Nanobody mutations against a Sphingobium TusA family sulfurtransferase

The site on this sulfurtransferase TusA family protein from Sphingobium posed a problem of mixed chemistry. A helix bearing nonpolar side chains and a lysine lay beside a strand and acidic loops, so a nanobody had to cover greasy surface without stranding the polar groups next to it. All structures and binding outcomes here were computed, not measured.

Target sequence: MTPRKSAEASPLTVDTRGMRCPWPVLRAARAMRESDHVVLLADDPIALKDVPDMARARGWQCNLAQDEVTATFTLKK

Starting nanobody: QVQLQESGGGLVQAGGSLRLSCAASGGTFSITMMGWFRQAPGKEREFVAASWVSIDGTYYADSVRGRFTISRDNAKNTVYLEMNSLKPEDTAVYYCAAQTKGTLKYSSAEHYDFWGQGTQVTVSS

Backbone model:
Amino acid sequence: MTPRKSAEASPLTVDTRGMRCPWPVLRAARAMRESDHVVLLADDPIALKDVPDMARARGWQCNLAQDEVTATFTLKK
Amino acid sequence: QVQLQESGGGLVQAGGSLRLSCAASGGTFSITMMGWFRQAPGKEREFVAASWVSIDGTYYADSVRGRFTISRDNAKNTVYLEMNSLKPEDTAVYYCAAQTKGTLKYSSAEHYDFWGQGTQVTVSS
């Protein structure tokens, strides 16, 4: 049974926890060359600004979900 | 070295309001987050609210959500805690704290490396 929403798509997951600026952004940008739907995991607080800024500059959708351990960005072309 | 100074505490009746201020000085460019903690007599220090300094985002303990508002004035290196609908159980010494280590962890006191001396808030019934 297939769900109706974007969560159905098989996103490319990129885990950058433990990495600091600029690596979360660079890894996400590289992944977006290969996929229209990327999920990025980060724990560098700078990513909370830099990833949405990059998405805005590129015209990508960016949704952020966060707790005290991980910032999870969903990026879509 | 970062130094923090709270002000604005005092005595207020239940249902009343107070605004606390915390002015930061010293190496303030390294601060990533500022927060408020409180400690009532005989209790452990507990998280109240926190705000990022250079990016958007605020966090609140469930016990104060909807009643307290954290805000900042980066030009003055100052964070504020607007406390409304105060209850006797809000009575505590309120401490301002700052993080400089760049972590997502906002509610645990151990991740704040600089602390103010505290300001007393007393809410009478």

Numbering ran sequentially along each chain, not by an antibody scheme. Every mutation was in the nanobody, and each candidate was built on and compared with the reference, the best design so far. At the start, CDR2 met the target's helix and strand, while CDR3 reached from the helix to the loop around target E68.

The first candidate carried Y106F and S107N in CDR3, and the modelled interaction became much weaker. Both original residues had hydrogen-bonded to target E68 through the backbone, with Y106 also lying against it and S107 adding another bond. No reliable pose emerged to show new contacts, but asparagine may have been a poor substitute for the short serine hydroxyl.

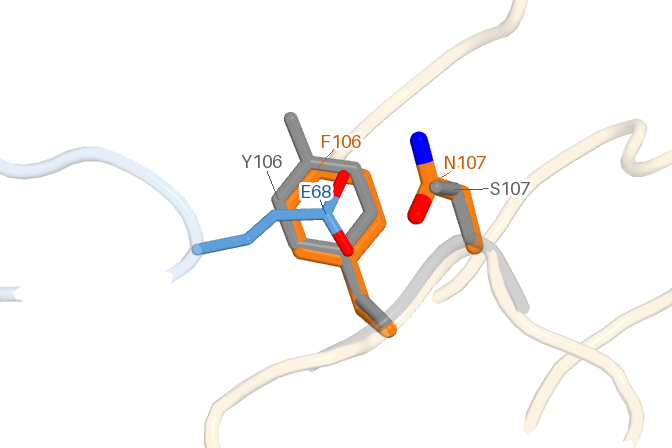
S107N and Y106F overlaid on the earlier pose near target E68, with old side chains gray, new ones orange and target residues blue. Dashes in these pictures mark polar contacts in a single prediction; the text counts only contacts that most of the models share.

Y59L in CDR2 with T103L in CDR3 weakened the modelled interaction sharply. Y59 had hydrogen-bonded to target Q66, whereas T103 only grazed target P45. Leucine offered neither tyrosine's ring nor threonine's compact polar shape, but without a settled pose neither change could be singled out.

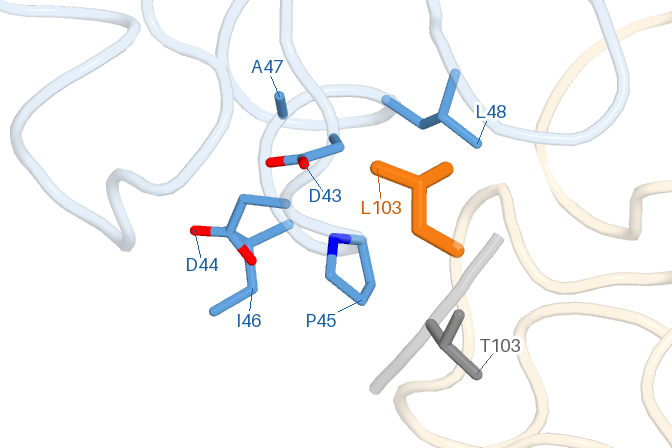
T103L beside target residues D43 to L48.

With I55D, L104T, S107K and S108K, the modelled interaction was far weaker. I55 had rested on target L48 and K49, and L104 on target D43, P45, L48, E68 and T70. Shorter polar residues probably gave up that cover. Lysines near the acidic E68, which S107 had bonded and S108 brushed, did not rescue the pose.

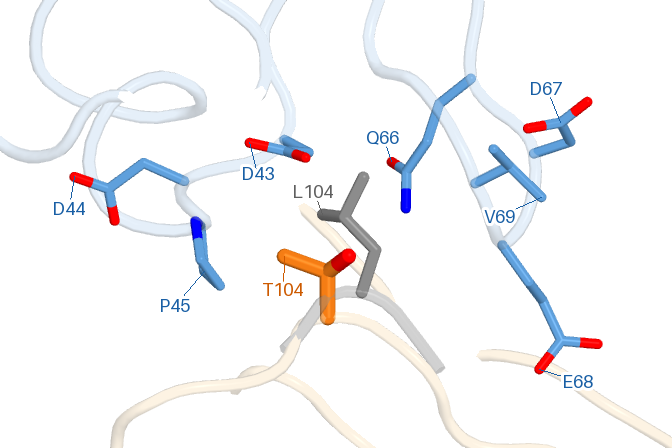
L104T overlaid on the earlier pose, with target D43 to P45 and Q66 to V69.

Y106I and S107Y also produced a much weaker modelled interaction. The nanobody could no longer be placed with confidence. A branched residue at 106 and a large ring at 107 may have distorted the backbone that held target E68.

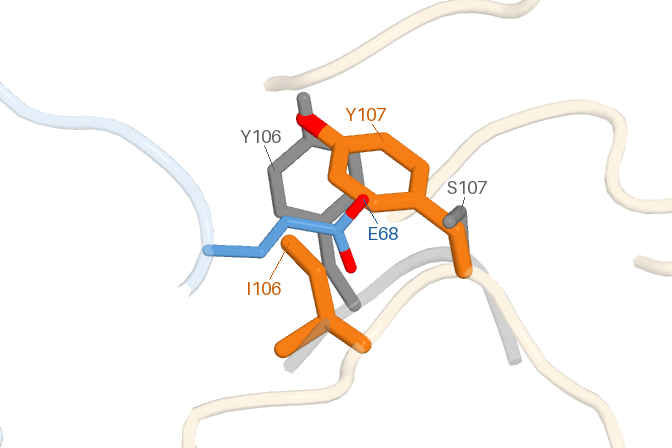
S107Y and Y106I overlaid on the earlier pose beside target E68.

The next candidate combined W52Q, S54F and G57S in CDR2 with G102L in CDR3, and the modelled interaction grew stronger. The pose shifted. W52 had lain on target P45 and L48, whereas Q52 met target L64 and hydrogen-bonded to Q66. Positions 54 and 57 had made no lasting contact. Now F54 leaned on target K49 and formed a backbone hydrogen bond with target R56, while S57 touched target L64 and bonded to its backbone.

G102 had made a backbone hydrogen bond with target R20, but L102 instead covered target P45, I46 and K49. Nanobody I55 moved off target L48 and K49 onto P52, C62 and N63, and L104 lost target P45. The gain plausibly came from matching polar groups to the strand and nonpolar ones to the helix, though no single mutation could be credited. All four were carried forward in the new reference.

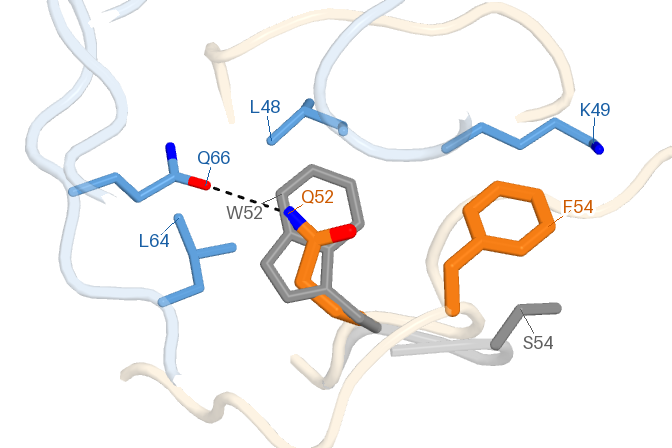
W52Q and S54F near target L48, K49, L64 and Q66, with the old binder overlaid on the new pose.

S57T, L102H, Y106Q and S107R left the modelled interaction far weaker. No dependable pose remained. Histidine put a polar ring where leucine had covered the helix, threonine added a branch against target L64, and both side chains at 106 and 107 changed beside target E68. Any of these could have been responsible.

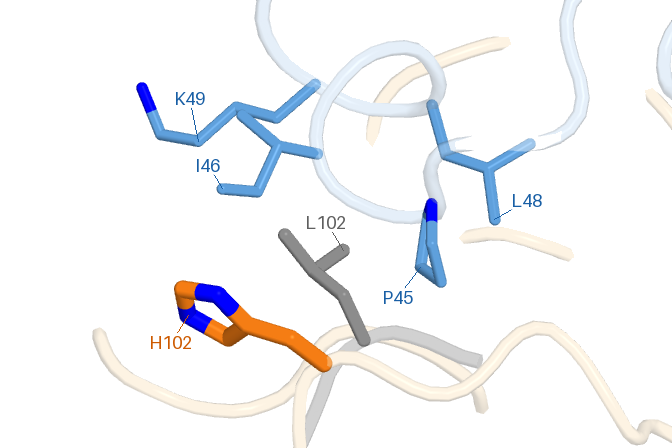
L102H overlaid on the earlier pose, with target P45, I46, L48 and K49.

A large drop in the modelled interaction followed I55E, Y59L, L104H and K105Y. Glutamate brought charge to the largely nonpolar patch of target P52, C62, N63 and L64, and histidine replaced a leucine nestled among target D43, L48, E68, V69 and T70. The hydrogen bonds from Y59 to target Q66 and from K105 to the E68 backbone were also at stake, and the complex had no clear arrangement.

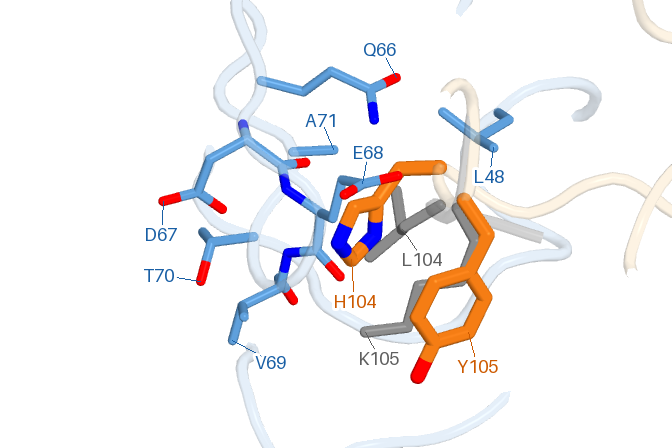
L104H and K105Y overlaid on the earlier pose, with target L48 and Q66 to A71.

F54W, L102Y, T103N and L104I made the modelled interaction much weaker. Larger rings replaced both side chains flanking target K49, and the branch point moved at 104, while T103 had been only a marginal contact. Poor fit was a reasonable guess, with no trustworthy pose to confirm it.

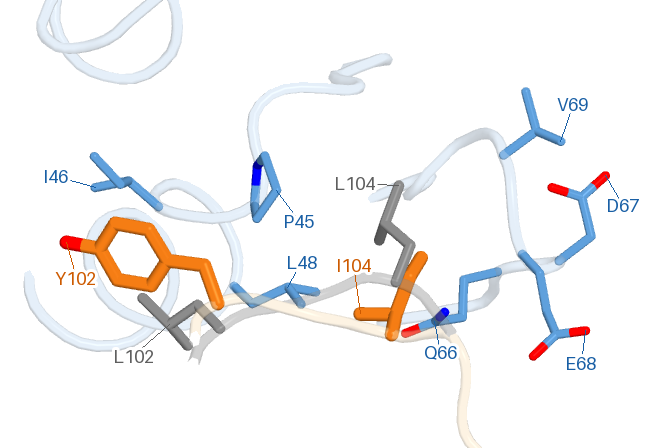
L102Y and L104I overlaid on the earlier pose, with target P45, I46, L48 and Q66 to V69.

For I55L, S57L, L104G and Y106L, the modelled interaction again fell steeply. S57L removed the hydroxyl beside the backbone of target L64, and glycine left nothing to fill the space between target L48 and the acidic loop. These losses, or the reshaping at 55 and 106, might explain why the pose became uncertain.

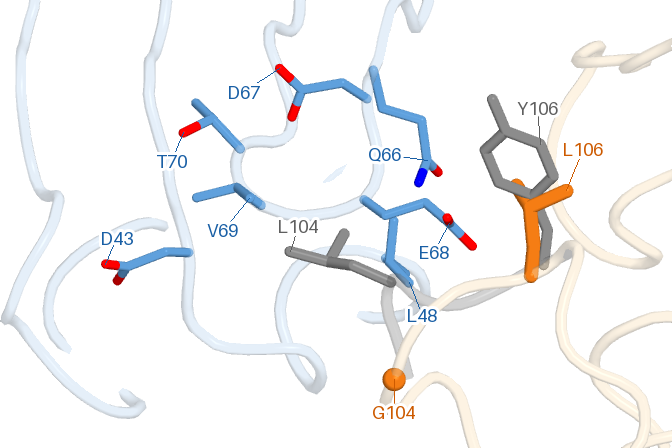
L104G and Y106L overlaid on the earlier pose, with target D43, L48 and Q66 to T70.

Pairing L102D with Y106L greatly weakened the modelled interaction. Aspartate might have paired with target K49, but it was ill suited to covering P45 and I46. Leucine also removed the ring that had lain along target D67 and E68, and no convincing complex formed.

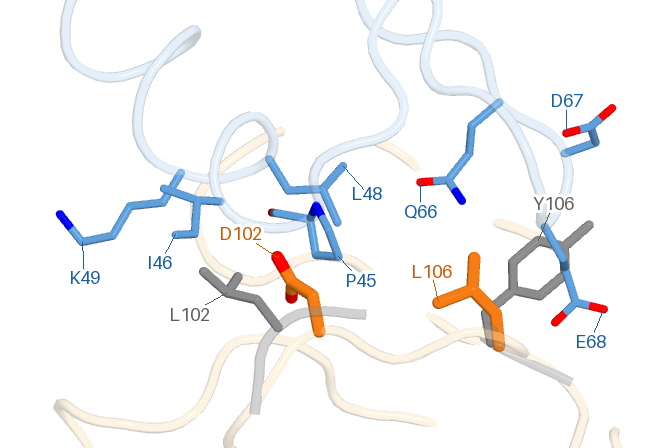
L102D and Y106L overlaid on the earlier pose, with target P45, I46, L48, K49 and Q66 to E68.

L104K and Y106K gave a far weaker modelled interaction. The pose was unresolved despite the added positive charge near target D43, D67 and E68. The original residues had fitted against this region, which suggested that shape mattered more than opposite charge.

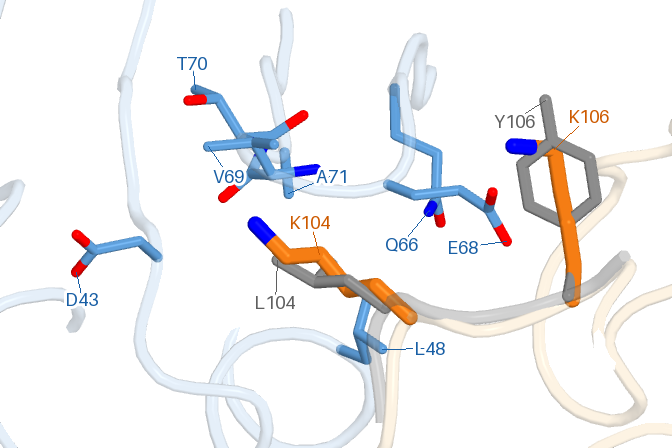
L104K and Y106K overlaid on the earlier pose, with target D43, L48, Q66 and E68 to A71.

The modelled interaction was likewise much weaker with L104Q and S107R. Glutamine brought an amide to where leucine had touched target L48 and V69, and arginine was much longer than the serine bonded to target E68. Either could have unsettled the pose.

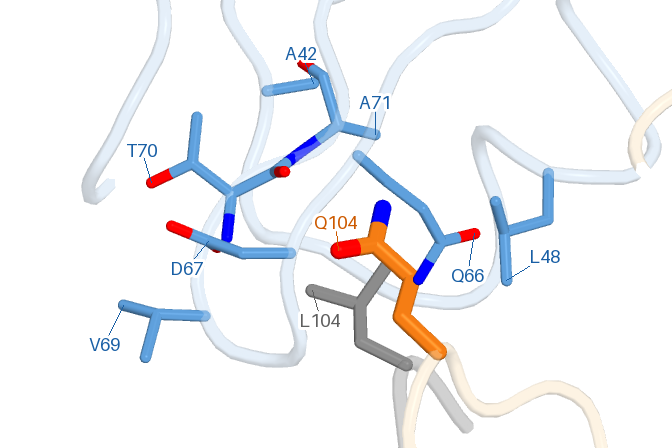
L104Q overlaid on the earlier pose, with target A42, L48, Q66, D67 and V69 to A71.

T103S and L104I weakened the modelled interaction severely. Both were conservative, yet no firm pose survived. Since T103 only skimmed target P45 and L48, suspicion fell on isoleucine, whose branch near the backbone could have disturbed both the packing and the backbone bond to target Q66. A role for T103 in shaping the loop remained possible.

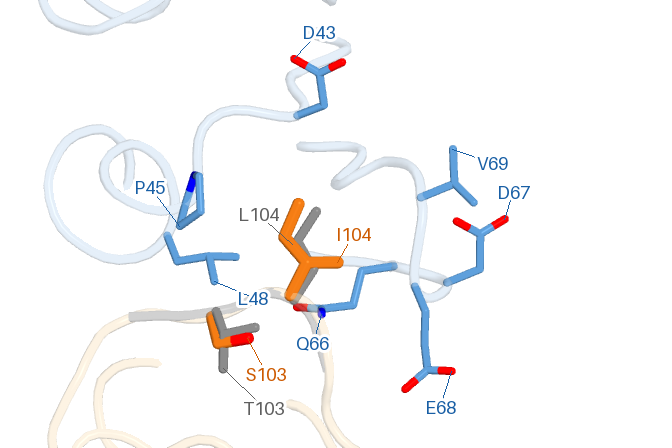
L104I and T103S with target D43, P45, L48 and Q66 to V69.

With L102F and T103F, the modelled interaction became far weaker. The changes were nonpolar, but two adjacent rings may have been too bulky against target P45, I46, L48 and K49. There was no reliable placement to inspect.

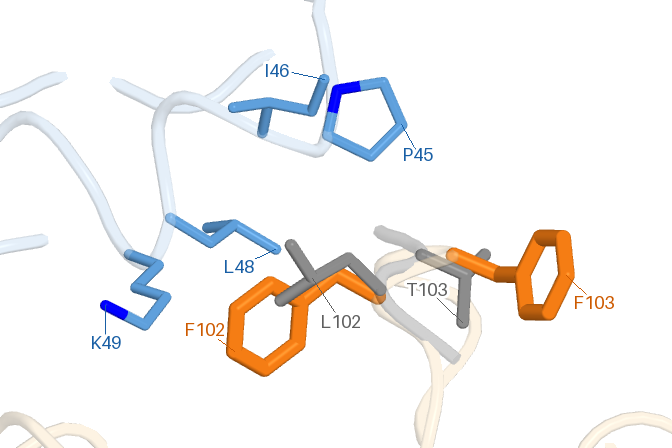
L102F and T103F overlaid on the earlier pose, with target P45, I46, L48 and K49.

F54D, S57R, L102F and T103I brought a large loss in the modelled interaction. Aspartate replaced the ring on target K49, arginine replaced the small serine at target L64, and both residues facing the helix from CDR3 grew. Crowding seemed plausible, although the ill-defined pose left the cause open.

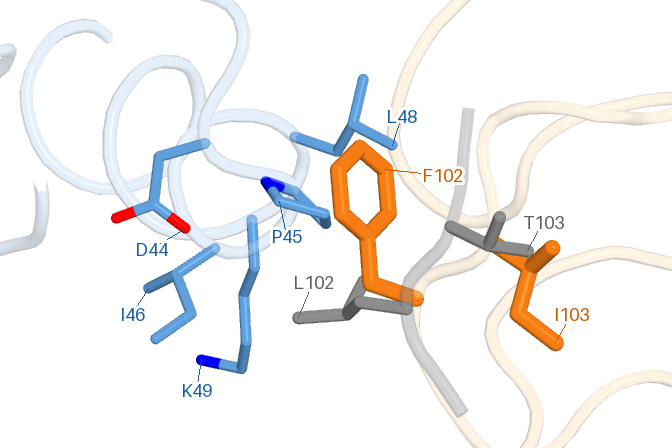
L102F and T103I overlaid on the earlier pose, with target D44 to I46, L48 and K49.

After I55T, L102I, Y106G and S107G, the modelled interaction was much weaker. Threonine offered less nonpolar surface to target P52 and L64, and isoleucine altered the fit on the helix. Glycines could still in principle make backbone bonds to target E68, but they probably loosened the loop, and the nanobody found no definite position.

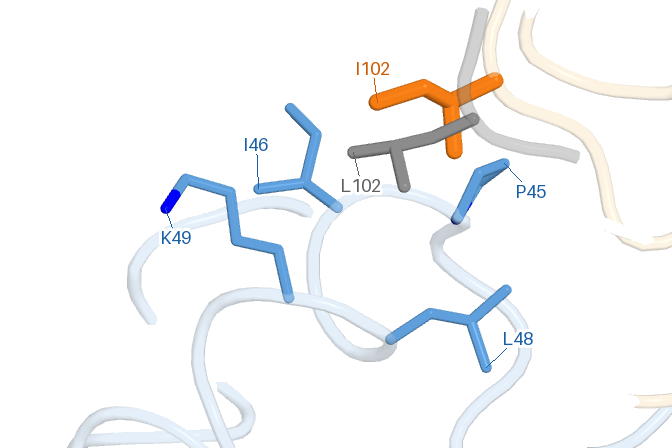
L102I with target P45, I46, L48 and K49.

F54L and Y59F left the modelled interaction essentially unchanged. L54 only brushed target L48, giving up the contacts with K49 and R56, while F59 still lay against target Q66 without the hydrogen bond. Neither the ring at 54 nor the hydroxyl at 59 appeared essential. The reference was retained.

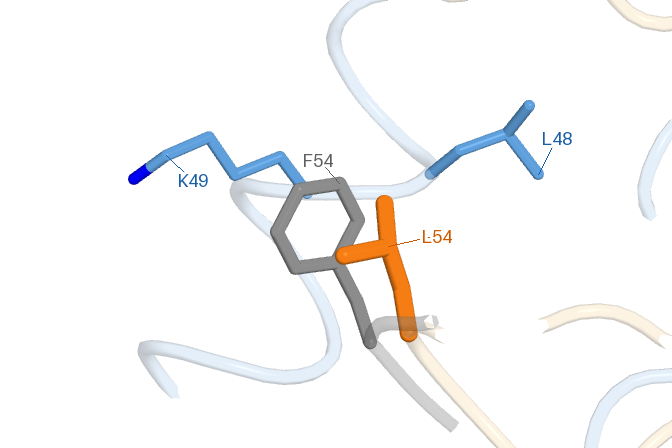
F54L with target L48 and K49.

Y59F together with L102A made the modelled interaction weaker. F59 again kept its contact with target Q66, but A102 reached only target P45, losing I46 and K49. Nanobody S57 also lost its bond to the backbone of target L64. Because Y59F had been tolerated in the preceding pair, the shortened side chain at 102 was the likelier cause.

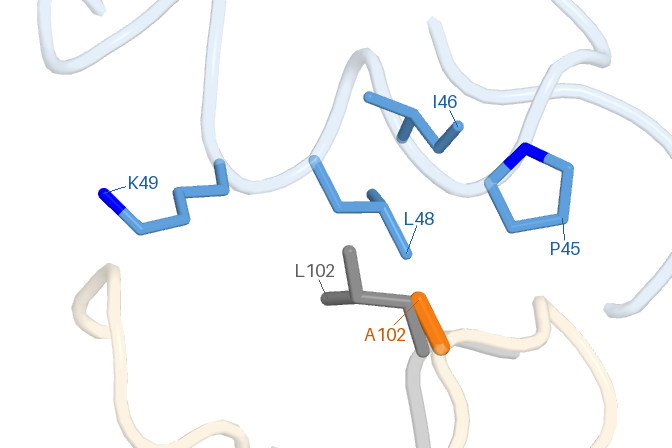
L102A with target P45, I46, L48 and K49.

M33A in CDR1 and A109P in CDR3 strengthened the modelled interaction. Neither position held a persistent target contact before or after, so contacts did not explain the gain. Proline might have stiffened CDR3, or alanine eased packing within the nanobody. Both mutations were kept.

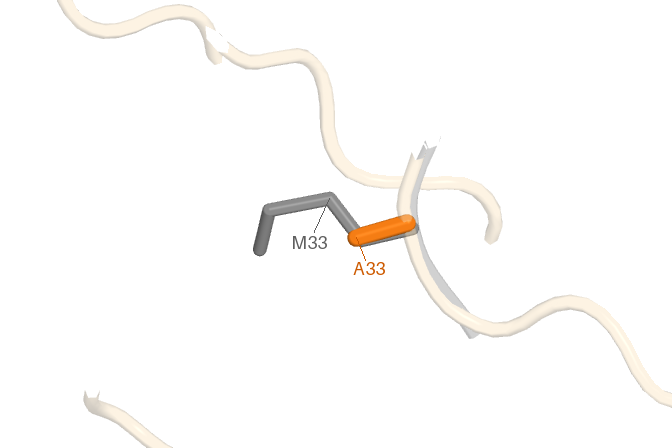
M33A, with no target residue close enough to be drawn.

That candidate was the overall best, carrying M33A, W52Q, S54F, G57S, G102L and A109P. Its modelled interaction was far stronger than that of the starting nanobody, and its interface was predicted with confidence.

Final nanobody: QVQLQESGGGLVQAGGSLRLSCAASGGTFSITAMGWFRQAPGKEREFVAASQVFIDSTYYADSVRGRFTISRDNAKNTVYLEMNSLKPEDTAVYYCAAQTKLTLKYSSPEHYDFWGQGTQVTVSS

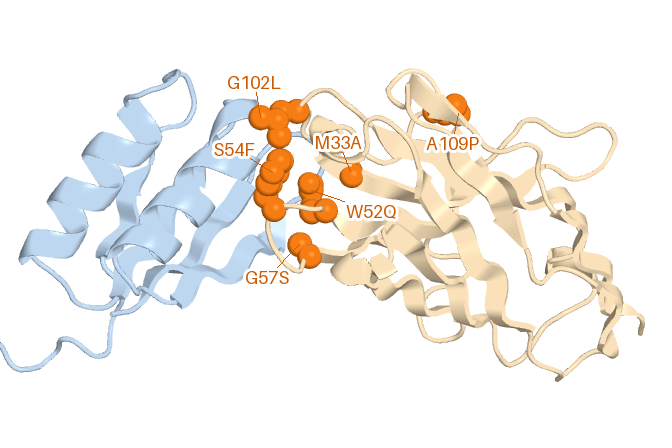
The whole final complex, with the target pale blue, the binder pale orange and side chains that differ from the start as orange spheres.

For this target, the predictions favored well-fitted nonpolar side chains bordered by neutral hydrogen-bonding groups. In CDR3, that meant leucine at 102 over target P45, I46 and K49, and leucine at 104 between target L48 and the acidic loop. K105, Y106 and S107 held target E68, largely through backbone hydrogen bonds. In CDR2, the favored set was isoleucine at 55 against target P52 and C62 to L64, a small serine at 57 for the L64 backbone, and glutamine at 52 with an aromatic ring at 59 for target Q66. Position 54 accepted phenylalanine or leucine, and alanine at 33 with proline at 109 helped from outside the interface.

The predictions argued against shrinking or enlarging the leucines at 102 and 104, swapping them for isoleucine, putting charged or polar groups at 55, 102 or 104, and adding long basic side chains merely because the target loop was acidic. Every candidate that altered 103, 104, 106 or 107 was predicted to bind far more weakly. Those mutations always came in combination, so the evidence favored preserving that stretch as a whole without proving each residue indispensable.